# Mutating a nanobody against a bacterial SnoaL-like domain-containing protein

The target is a bacterial SnoaL-like domain-containing protein: MLRGSEAMLKLWQAYVKLHADGTPRTRHVISNPIIEIASGKLTATVRSYYTVLQASDRIALQVIAAGRYHDAFEKVDGRWRFSRRNYSMLDLKGNLTDHLLFPSA

The starting binder is a nanobody, numbered sequentially along its chain: QVQLVESGGGLVQPGGSLRLSCVDSRSISDLVIRNWYRQAPGKERELVAALASNGKTYYADSVKGRFTISRDNAKNTVYLQMRDLKPEDTAVYYCNLFDPLFGMPDPWGQGTQVTVSS

Co-folded model of the target and the binder:
């Protein structure tokens, strides 16, 4: 179940292929994280690399995307939450045809 | 820092039109989906419209045929053109980004209020 909202599920269903088990059949691998916590301990930044693996009935296990995340976090009521993500750093695209319903032309 | 700034809301008569704007200064990969949501008083936030970089769109059934999402790349702006507005369209409207690889949107901004009443 997506993080609690029907709105999130509809967005997933509109753009992301869900396979027979109800999932995208992907795995995110996060590597080389650099975590910097601000002196007040209420905000943090994380820089990392990501690699997305997928296997489906049609596609053998392979890398479908790789890039970098530059993320910011804030502590709210004692819990860390995303506050910002830089979306420009998709460095390598693989075969996305079993992940996106409408891949780029 | 929130980079998304919504504007263009206001008070309008039923049947009227408004165009909402969402400015985002970030560079955006070709996978990221741009979205408009709305939240009426006492209701959950709902997805209204979405636009992928390849031009593919989504619209909620309640607004299909009346609302149009579009983008001006030169201005880093996403628009929601709303036509034939109805009282049930009254809500705070928010824009956001969706990364289909990760699936988590940015934190919500302040939004822009749309009020449709006679």
């Amino acid at each position: 179940m997506l993080r609690g909202s029907e709105a999130m599920l509809k967005l997933w269903q509109a753009y992301v292929k869900l396979h027979a088990d109800g999932t995208p059949r992907t795995r995110h691998v996060i590597s080389n994280p650099i975590i910097e916590i601000a002196s007040g301990k209420l905000t943090a930044t994380v820089r990392s690399y990501y690699t997305v693996l997928q296997a489906s009935d049609r596609i053998a296990l392979q890398v479908i995307a790789a890039g970098r995340y530059h993320d910011a976090f804030e502590k709210v009521d004692g819990r860390w939450r995303f506050s910002r993500r830089n979306y420009s750093m998709l460095d390598l695209k693989g075969n996305l045809t079993d992940h996106l319903l409408f891949p780029s032309a | 820092q929130v980079q998304l700034v919504e504007s263009g809301g206001g008070l309008v008569q039923p049947g009227g039109s408004l165009r909402l704007s969402c400015v985002d200064s970030r560079s955006i990969s070709d996978l990221v989906i741009r979205n408009w949501y709305r939240q009426a008083p006492g209701k959950e936030r709902e997805l209204v419209a979405a636009l992928a970089s390849n031009g593919k769109t989504y619209y909620a059934d309640s607004v299909k045929g009346r609302f149009t999402i579009s983008r001006d790349n030169a201005k880093n702006t996403v628009y929601l053109q709303m036509r034939d507005l109805k009282p049930e369209d009254t809500a705070v409207y928010y824009c956001n980004l969706f990364d289909p690889l990760f699936g988590m949107p940015d934190p919500w901004g302040q939004g822009t209020q749309v009020t449709v009443s006679s």

None of these binders has been made or tested, so every structure and binding effect here is a computed prediction.

## Leu31Arg + Leu101Ile

Does Leu31Arg + Leu101Ile weaken the binder's hold on the target?

Prediction: Yes, the modelled hold is far weaker. In the starting design, which is the parent sequence, binder Leu31 (CDR1) rests against target Leu90 and Leu96. Binder Leu101 (CDR3) meets target Val52 and makes a backbone hydrogen bond to His28. The candidate cannot be placed reliably, but a charge among leucines is a plausible problem.

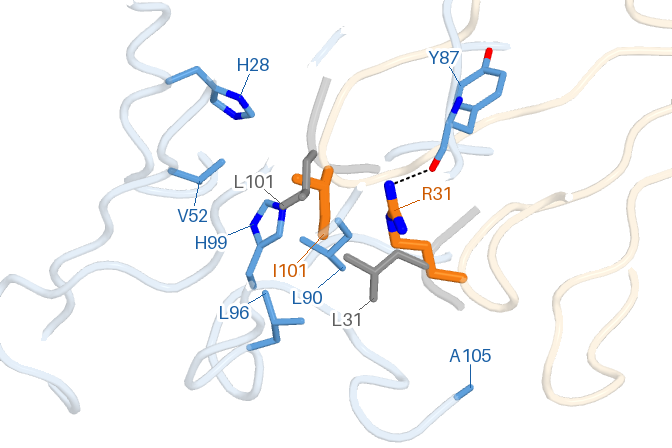
Leu31Arg + Leu101Ile near target His28, Val52, Leu90 and Leu96, with old side chains grey, new ones orange and target residues blue. Each close-up shows one of several predicted models, with close polar atoms joined by dashes; the text counts only contacts that most of the models share.

## Ile28Leu + Ser29Arg + Lys56Arg

Does Ile28Leu + Ser29Arg + Lys56Arg raise, lower or preserve binding?

Prediction: It lowers expected binding sharply. Binder Ile28 only grazes the target, while its CDR1 neighbour Ser29 hydrogen-bonds to the backbone of target Tyr87. Binder Lys56 (CDR2) bonds to target Tyr15 through its backbone. Arginine may be too long at position 29, though the candidate's placement is too uncertain to tell.

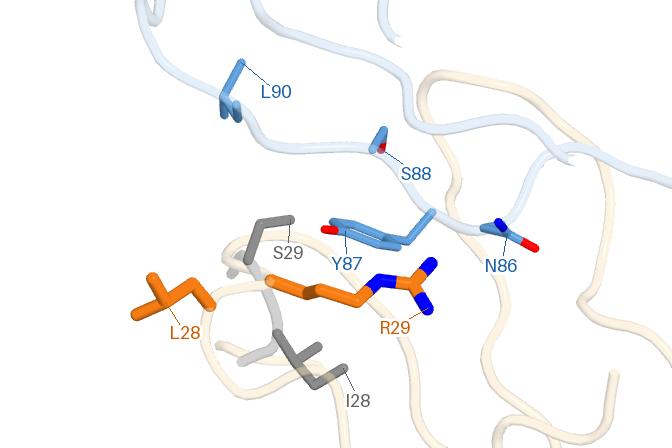
Ser29Arg and Ile28Leu beside target Tyr87, Ser88 and Leu90.

## Ser29Lys + Pro107Lys

Does Ser29Lys + Pro107Lys make a better or a worse binder?

Prediction: A far worse one, with no dependable modelled complex. Binder Ser29 lies against target Ser88, and binder Pro107 (CDR3) against target Ser83. Both compact residues become long and positive, which may suit poorly a stretch of target that carries Arg84 and Arg85.

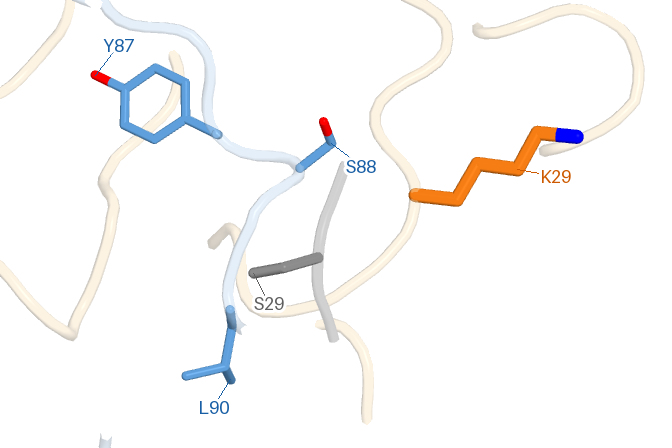
Ser29Lys laid onto the parent's pose, near target Tyr87, Ser88 and Leu90.

## Tyr58Gln + Leu101Gln

Will the target be bound less tightly after Tyr58Gln + Leu101Gln?

Prediction: Yes, much less tightly in the model. Binder Tyr58 (CDR2) covers target Ala14 and Tyr15, and binder Leu101 meets target Val52. Polar glutamine probably serves both hydrophobic contacts badly, although the new contacts cannot be established.

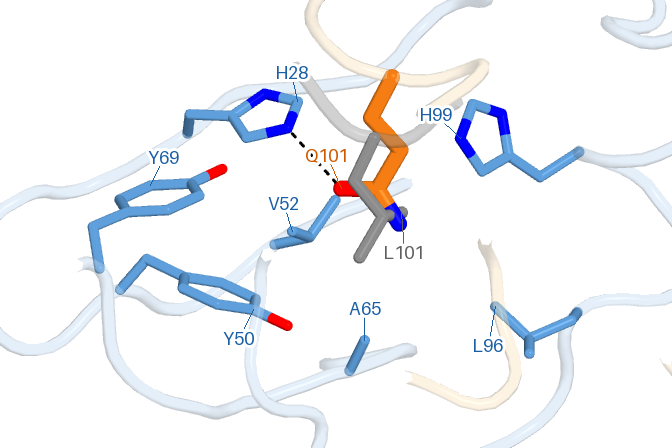
Leu101Gln among target His28, Tyr50, Val52 and Ala65.

## Asp30Ser + Lys56Met + Phe102Ala

Does Asp30Ser + Lys56Met + Phe102Ala impair binding?

Prediction: Yes, computed binding suffers severely, and no clear arrangement emerges. Serine cannot keep the salt bridge from binder Asp30 to target Lys93. Alanine removes the ring that binder Phe102 lays against target Arg85, and methionine alters a side chain touching the target's own Phe102. Any of these could matter.

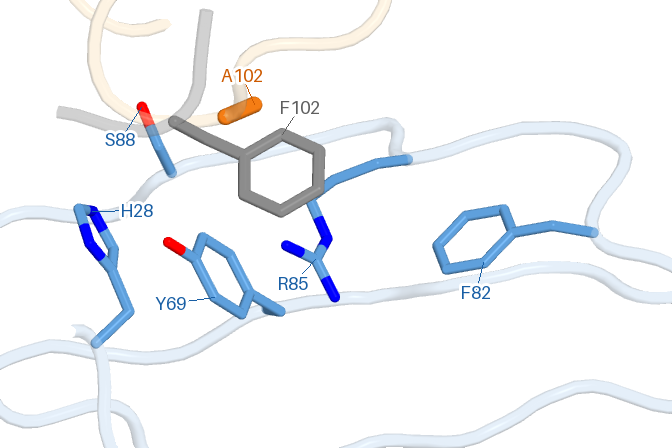
Phe102Ala near target His28, Tyr69 and Arg85.

## Leu31Phe + Tyr58Trp

Is Leu31Phe + Tyr58Trp favourable or unfavourable for binding?

Prediction: Strongly unfavourable, and the modelled placement is unreliable. Both mutations add bulk to existing contacts, binder position 31 against target Leu90 and Leu96, and position 58 against Ala14 and Tyr15. Both side chains stay largely hydrophobic, so shape may be the difficulty.

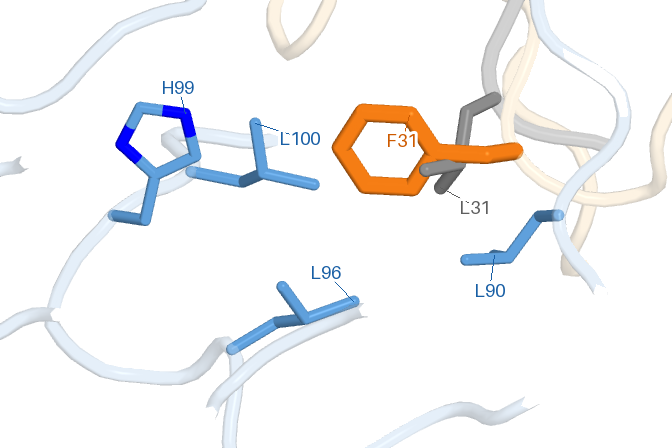
Leu31Phe beside target Leu90, Leu96 and Leu100.

## Phe102Leu + Gly103Val

Does Phe102Leu + Gly103Val loosen the binder's grip?

Prediction: Yes, the expected grip is looser. Binder Phe102 gives up the aromatic ring that meets target Arg85. Binder Gly103, which just brushes target Trp12, becomes a branched residue that could restrict the CDR3 backbone. Without a trustworthy complex, neither explanation can be checked.

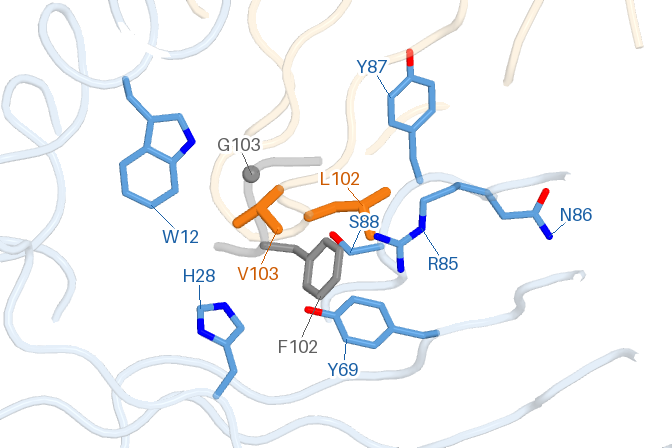
Phe102Leu + Gly103Val near target Trp12, His28 and Arg85.

## Leu31Arg + Val32Leu

Is binding raised, lowered or preserved by Leu31Arg + Val32Leu?

Prediction: Computed binding is greatly lowered, with the binder's position unresolved. Binder Val32, which touches target Tyr87, grows, and arginine again replaces the leucine facing target Leu90 and Leu96. The repeat casts suspicion on Arg31 without isolating it.

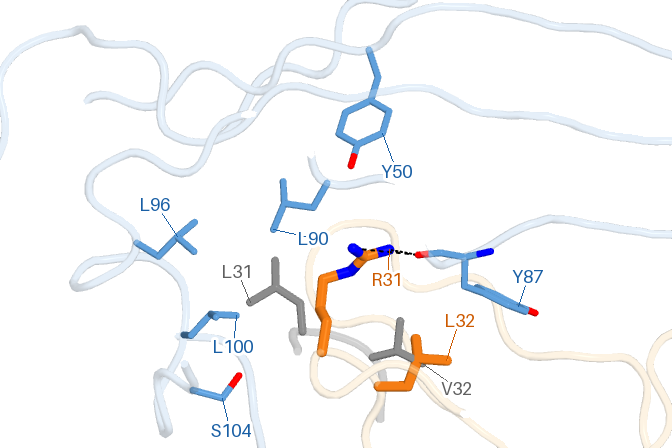
Leu31Arg + Val32Leu near target Tyr87, Leu90 and Leu96.

## Leu31Pro + Asp106Arg

Is the binder better or worse with Leu31Pro + Asp106Arg?

Prediction: Far worse, with no credible modelled fit. Proline shortens binder position 31's reach toward the target leucines and constrains CDR1. Binder Asp106 (CDR3), which lies against target Tyr87, turns positive and may be repelled by target Arg84 and Arg85.

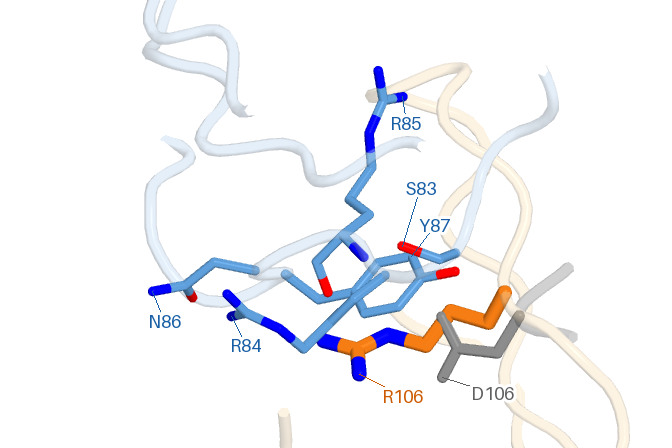
Asp106Arg laid onto the parent's pose, beside target Arg84, Arg85 and Tyr87.

## Arg26Asn + Leu101Val

Is the target held less tightly after Arg26Asn + Leu101Val?

Prediction: Yes, the expected hold is much weaker. Binder Arg26 (CDR1) hydrogen-bonds to the backbone of target Arg85 and leans on Tyr87, while binder Leu101 reaches target Val52. Both replacements are shorter and may fail to span those gaps, though the new geometry is uncertain.

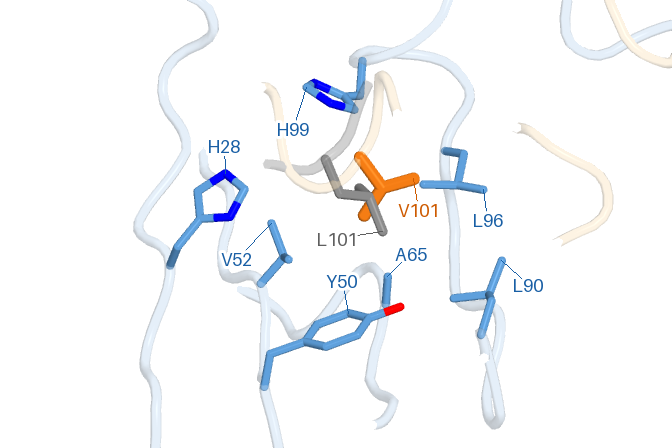
Leu101Val near target His28, Val52 and Ala65.

## Ser29Asn + Ile33Val + Pro105Glu

Does Ser29Asn + Ile33Val + Pro105Glu harm binding?

Prediction: No, modelled binding improves, and this candidate becomes the parent sequence. Binder Asn29 keeps the hydrogen bonds to the backbone of target Tyr87 and meets Leu90 instead of Ser88. Binder Val33 still touches target Tyr15, and Glu105 reaches target Met8, whereas the proline only skimmed Tyr87.

Elsewhere, binder Leu31 gains target Leu100, binder Ala52 and Asn54 gain target Phe102, and binder Phe102 leaves target Arg85. The benefit may come from this broader resettling, and no single mutation can be credited.

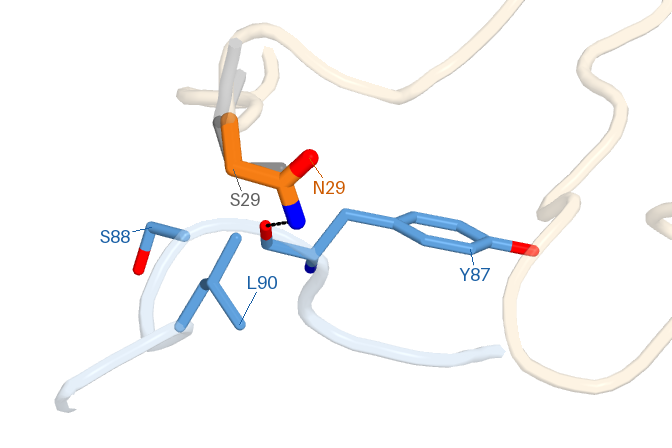
Ser29Asn beside target Tyr87, Ser88 and Leu90.

## Gly103Asn + Asp106Gly

Is Gly103Asn + Asp106Gly favourable or unfavourable?

Prediction: Neither; computed binding is about the same, and the parent is kept. Binder Asn103 settles against target Trp12, and Pro107 gains target Arg84. However, Gly106 loses the hydrogen bond that aspartate makes to target Tyr87 in this parent, and binder Arg26 loses its bond to target Arg85. Gains and losses may cancel.

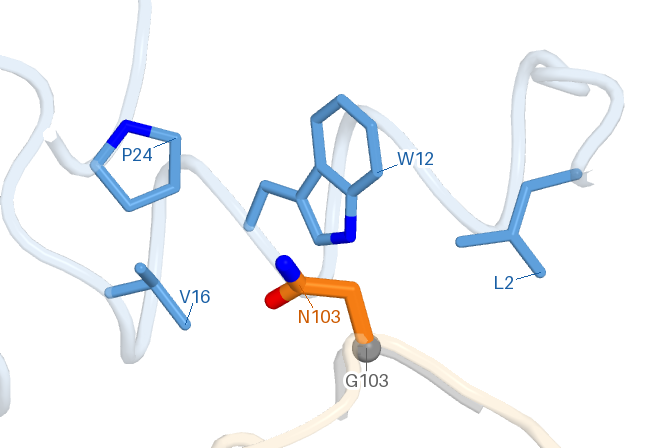
Gly103Asn near target Trp12, Val16 and Pro24.

## Leu51Val + Phe98Glu

Does Leu51Val + Phe98Glu reduce the binder's hold?

Prediction: Yes, the modelled hold drops steeply. Binder position 51 (CDR2) scarcely meets target Tyr15 either way. Binder Phe98 (CDR3), however, spreads across target Met8, Leu11, Trp12 and Val16, and glutamate retains only Leu11. Trading a ring for a charge on this hydrophobic surface is the likelier cause.

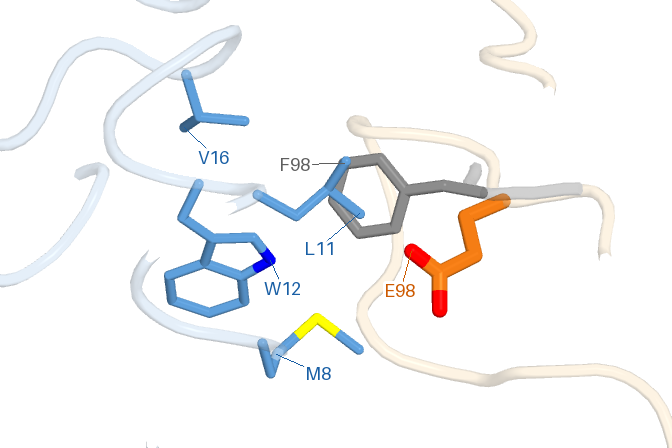
Phe98Glu facing target Met8, Leu11, Trp12 and Val16.

## Val32Ile + Pro100Leu

Does Val32Ile + Pro100Leu raise, lower or preserve binding?

Prediction: It raises expected binding, and both mutations enter the parent sequence. Binder Ile32 stays against target Tyr87. Binder Leu100 (CDR3) keeps proline's backbone hydrogen bond to target His99 and its contacts with target Leu100 and Phe102, while adding Tyr15 and Val16. Binder Leu101 also gains target Tyr50 and Val52. Fuller hydrophobic contact plausibly outweighs what binder Lys56 loses at target Leu101 and Phe102.

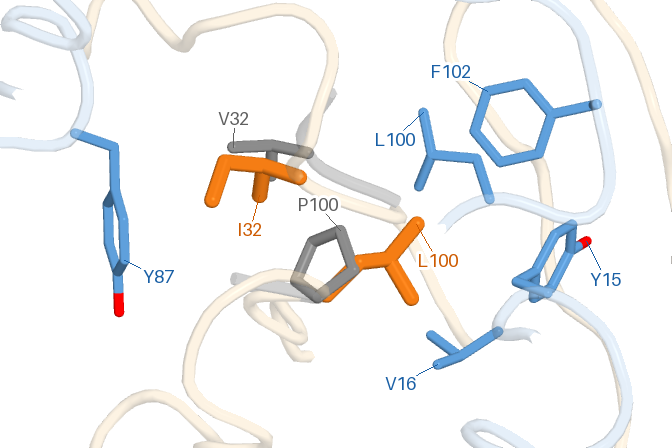
Val32Ile + Pro100Leu with target Tyr15, Val16, Tyr87, Leu100 and Phe102.

## Asn35Ile + Lys56Tyr + Thr57Trp

Does Asn35Ile + Lys56Tyr + Thr57Trp give a better or a worse binder?

Prediction: Neither; modelled binding is comparable, so the parent stands. Binder Ile35 touches target Leu11 as asparagine does, and Trp57 remains at the fringe of target Tyr15. Binder Tyr56 keeps its Tyr15 contacts but trades lysine's hydrogen bond to the backbone of target Ala14 for contact with target Phe102. The extra bulk seems to find little new surface.

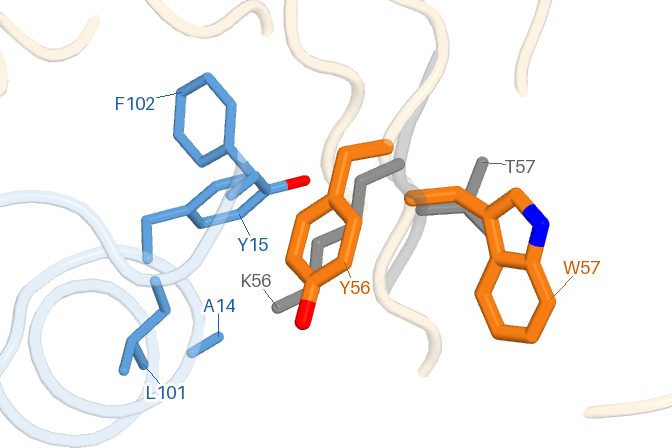
Lys56Tyr and Thr57Trp near target Ala14, Tyr15 and Phe102.

## Ile28Tyr + Gly103Phe

Will Ile28Tyr + Gly103Phe leave the target less tightly bound?

Prediction: No, it is bound more tightly in the model, and this candidate becomes the parent sequence. Binder Tyr28 lies against target Tyr87, as isoleucine does. Where glycine hardly reaches the target, binder Phe103 nestles among target Trp12, Val16, Pro24 and His99. Filling that largely hydrophobic space probably helps, although the two mutations are not tested separately.

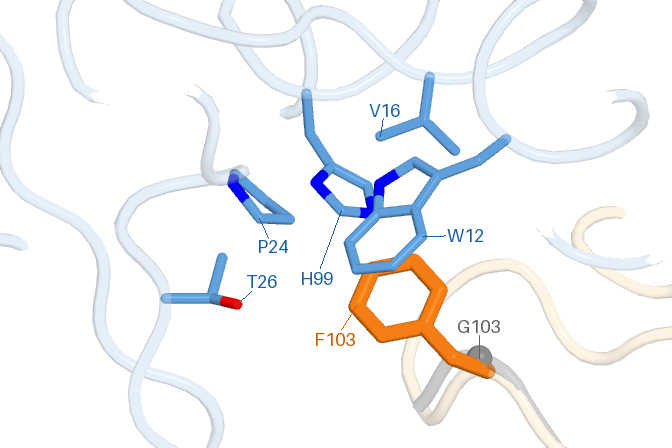
Gly103Phe among target Trp12, Val16, Pro24 and His99.

## Tyr28Ile + Ile32Val + Lys56Ala

Does Tyr28Ile + Ile32Val + Lys56Ala impair binding?

Prediction: Yes, computed binding is impaired, and the parent is retained. Binder positions 28 and 32 revert to smaller residues that still touch target Tyr87. Binder Ala56 keeps the backbone hydrogen bond to target Tyr15 but loses the side-chain contact there and the bond to Ala14. Less coverage of either tyrosine could explain the decline.

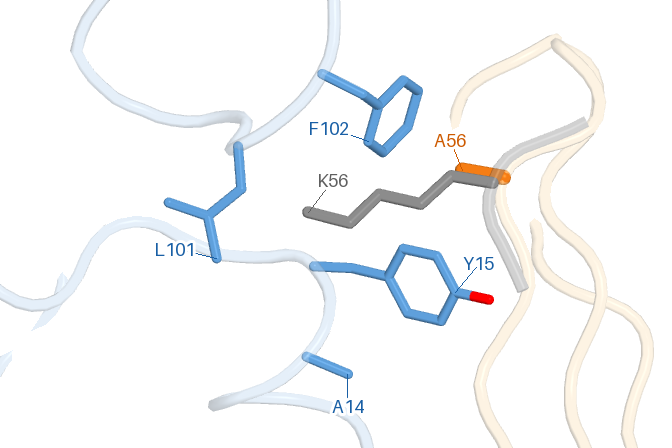
Lys56Ala near target Ala14, Tyr15 and Phe102.

## Arg26Gln + Phe102Tyr + Asp106Thr

Is Arg26Gln + Phe102Tyr + Asp106Thr favourable or unfavourable for binding?

Prediction: Strongly unfavourable in the model, so the parent stays. Binder Gln26 loses arginine's hydrogen bond to target Arg85 and most of its contact with Tyr87, and Thr106 no longer hydrogen-bonds to Tyr87. Binder Tyr102 keeps phenylalanine's contacts with target His28 and Tyr69 and adds Arg85.

Gly103Asn + Asp106Gly loses the same hydrogen bonds at no net predicted cost, so they do not fully explain the drop. The lost Arg26 contact with Tyr87, or a poorly accommodated Tyr102 hydroxyl, may contribute.

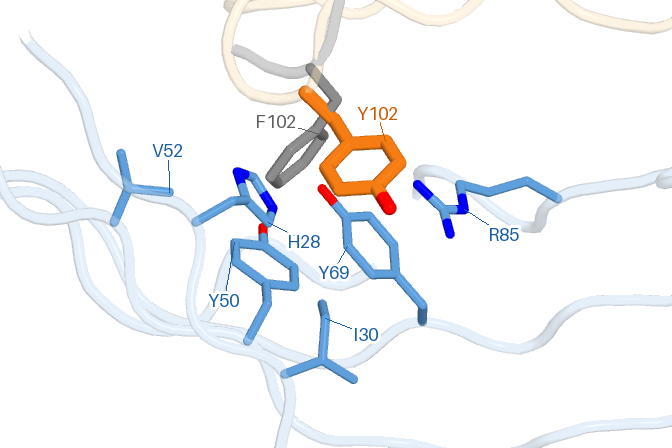
Phe102Tyr near target His28, Tyr69 and Arg85.

## The resulting design

The best design carries Ile28Tyr + Ser29Asn + Val32Ile + Ile33Val + Pro100Leu + Gly103Phe + Pro105Glu. It is predicted to bind far better than the starting design, and its interface is modelled with confidence.

Its sequence is: QVQLVESGGGLVQPGGSLRLSCVDSRSYNDLIVRNWYRQAPGKERELVAALASNGKTYYADSVKGRFTISRDNAKNTVYLQMRDLKPEDTAVYYCNLFDLLFFMEDPWGQGTQVTVSS

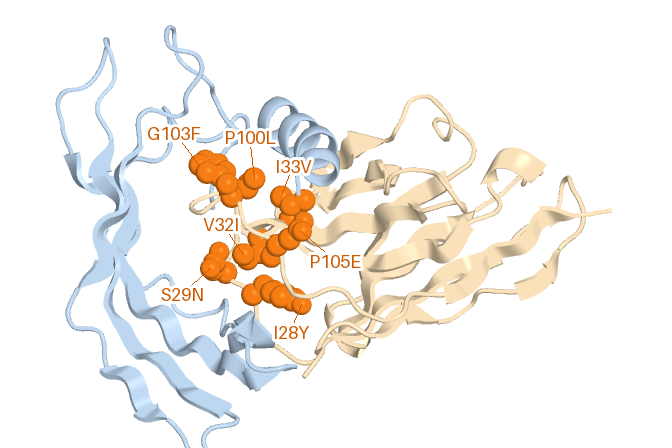
The whole final complex, with the target pale blue, the binder pale orange and side chains that differ from the start as orange spheres.

## What the predictions favour for this target

The predictions favour a hydrophobic CDR3. Binder Phe98 covers target Met8 and Leu11, Leu100 bridges target Tyr15 to target Leu100 and Phe102, and Phe103 fills the space by target Trp12, Val16 and Pro24. Binder Leu101 meets target Val52 and Ala65, and binder Phe102 meets His28 and Tyr69. Every candidate replacing either of these last two is predicted to fare worse.

Around target Tyr87, they favour binder Arg26, Tyr28, Ile32 and Asp106, with a compact polar residue at 29 bonding to the target backbone. Binder Asp30 pairs with target Lys93, and Leu31 supplies a hydrophobic contact with target Leu90. Around target Tyr15, they favour binder Val33, Tyr58 and a side chain at 56 large enough to touch that residue, such as lysine or tyrosine.

Mutations are always tested in groups, so these single-position lessons are inferences. The predictions argue against charge at binder positions 31 and 98, long positive side chains at 29, 106 and 107, and shortening Arg26. They favour adding bulk where it reaches uncovered hydrophobic surface, while keeping the leucines and aromatic rings that already fit.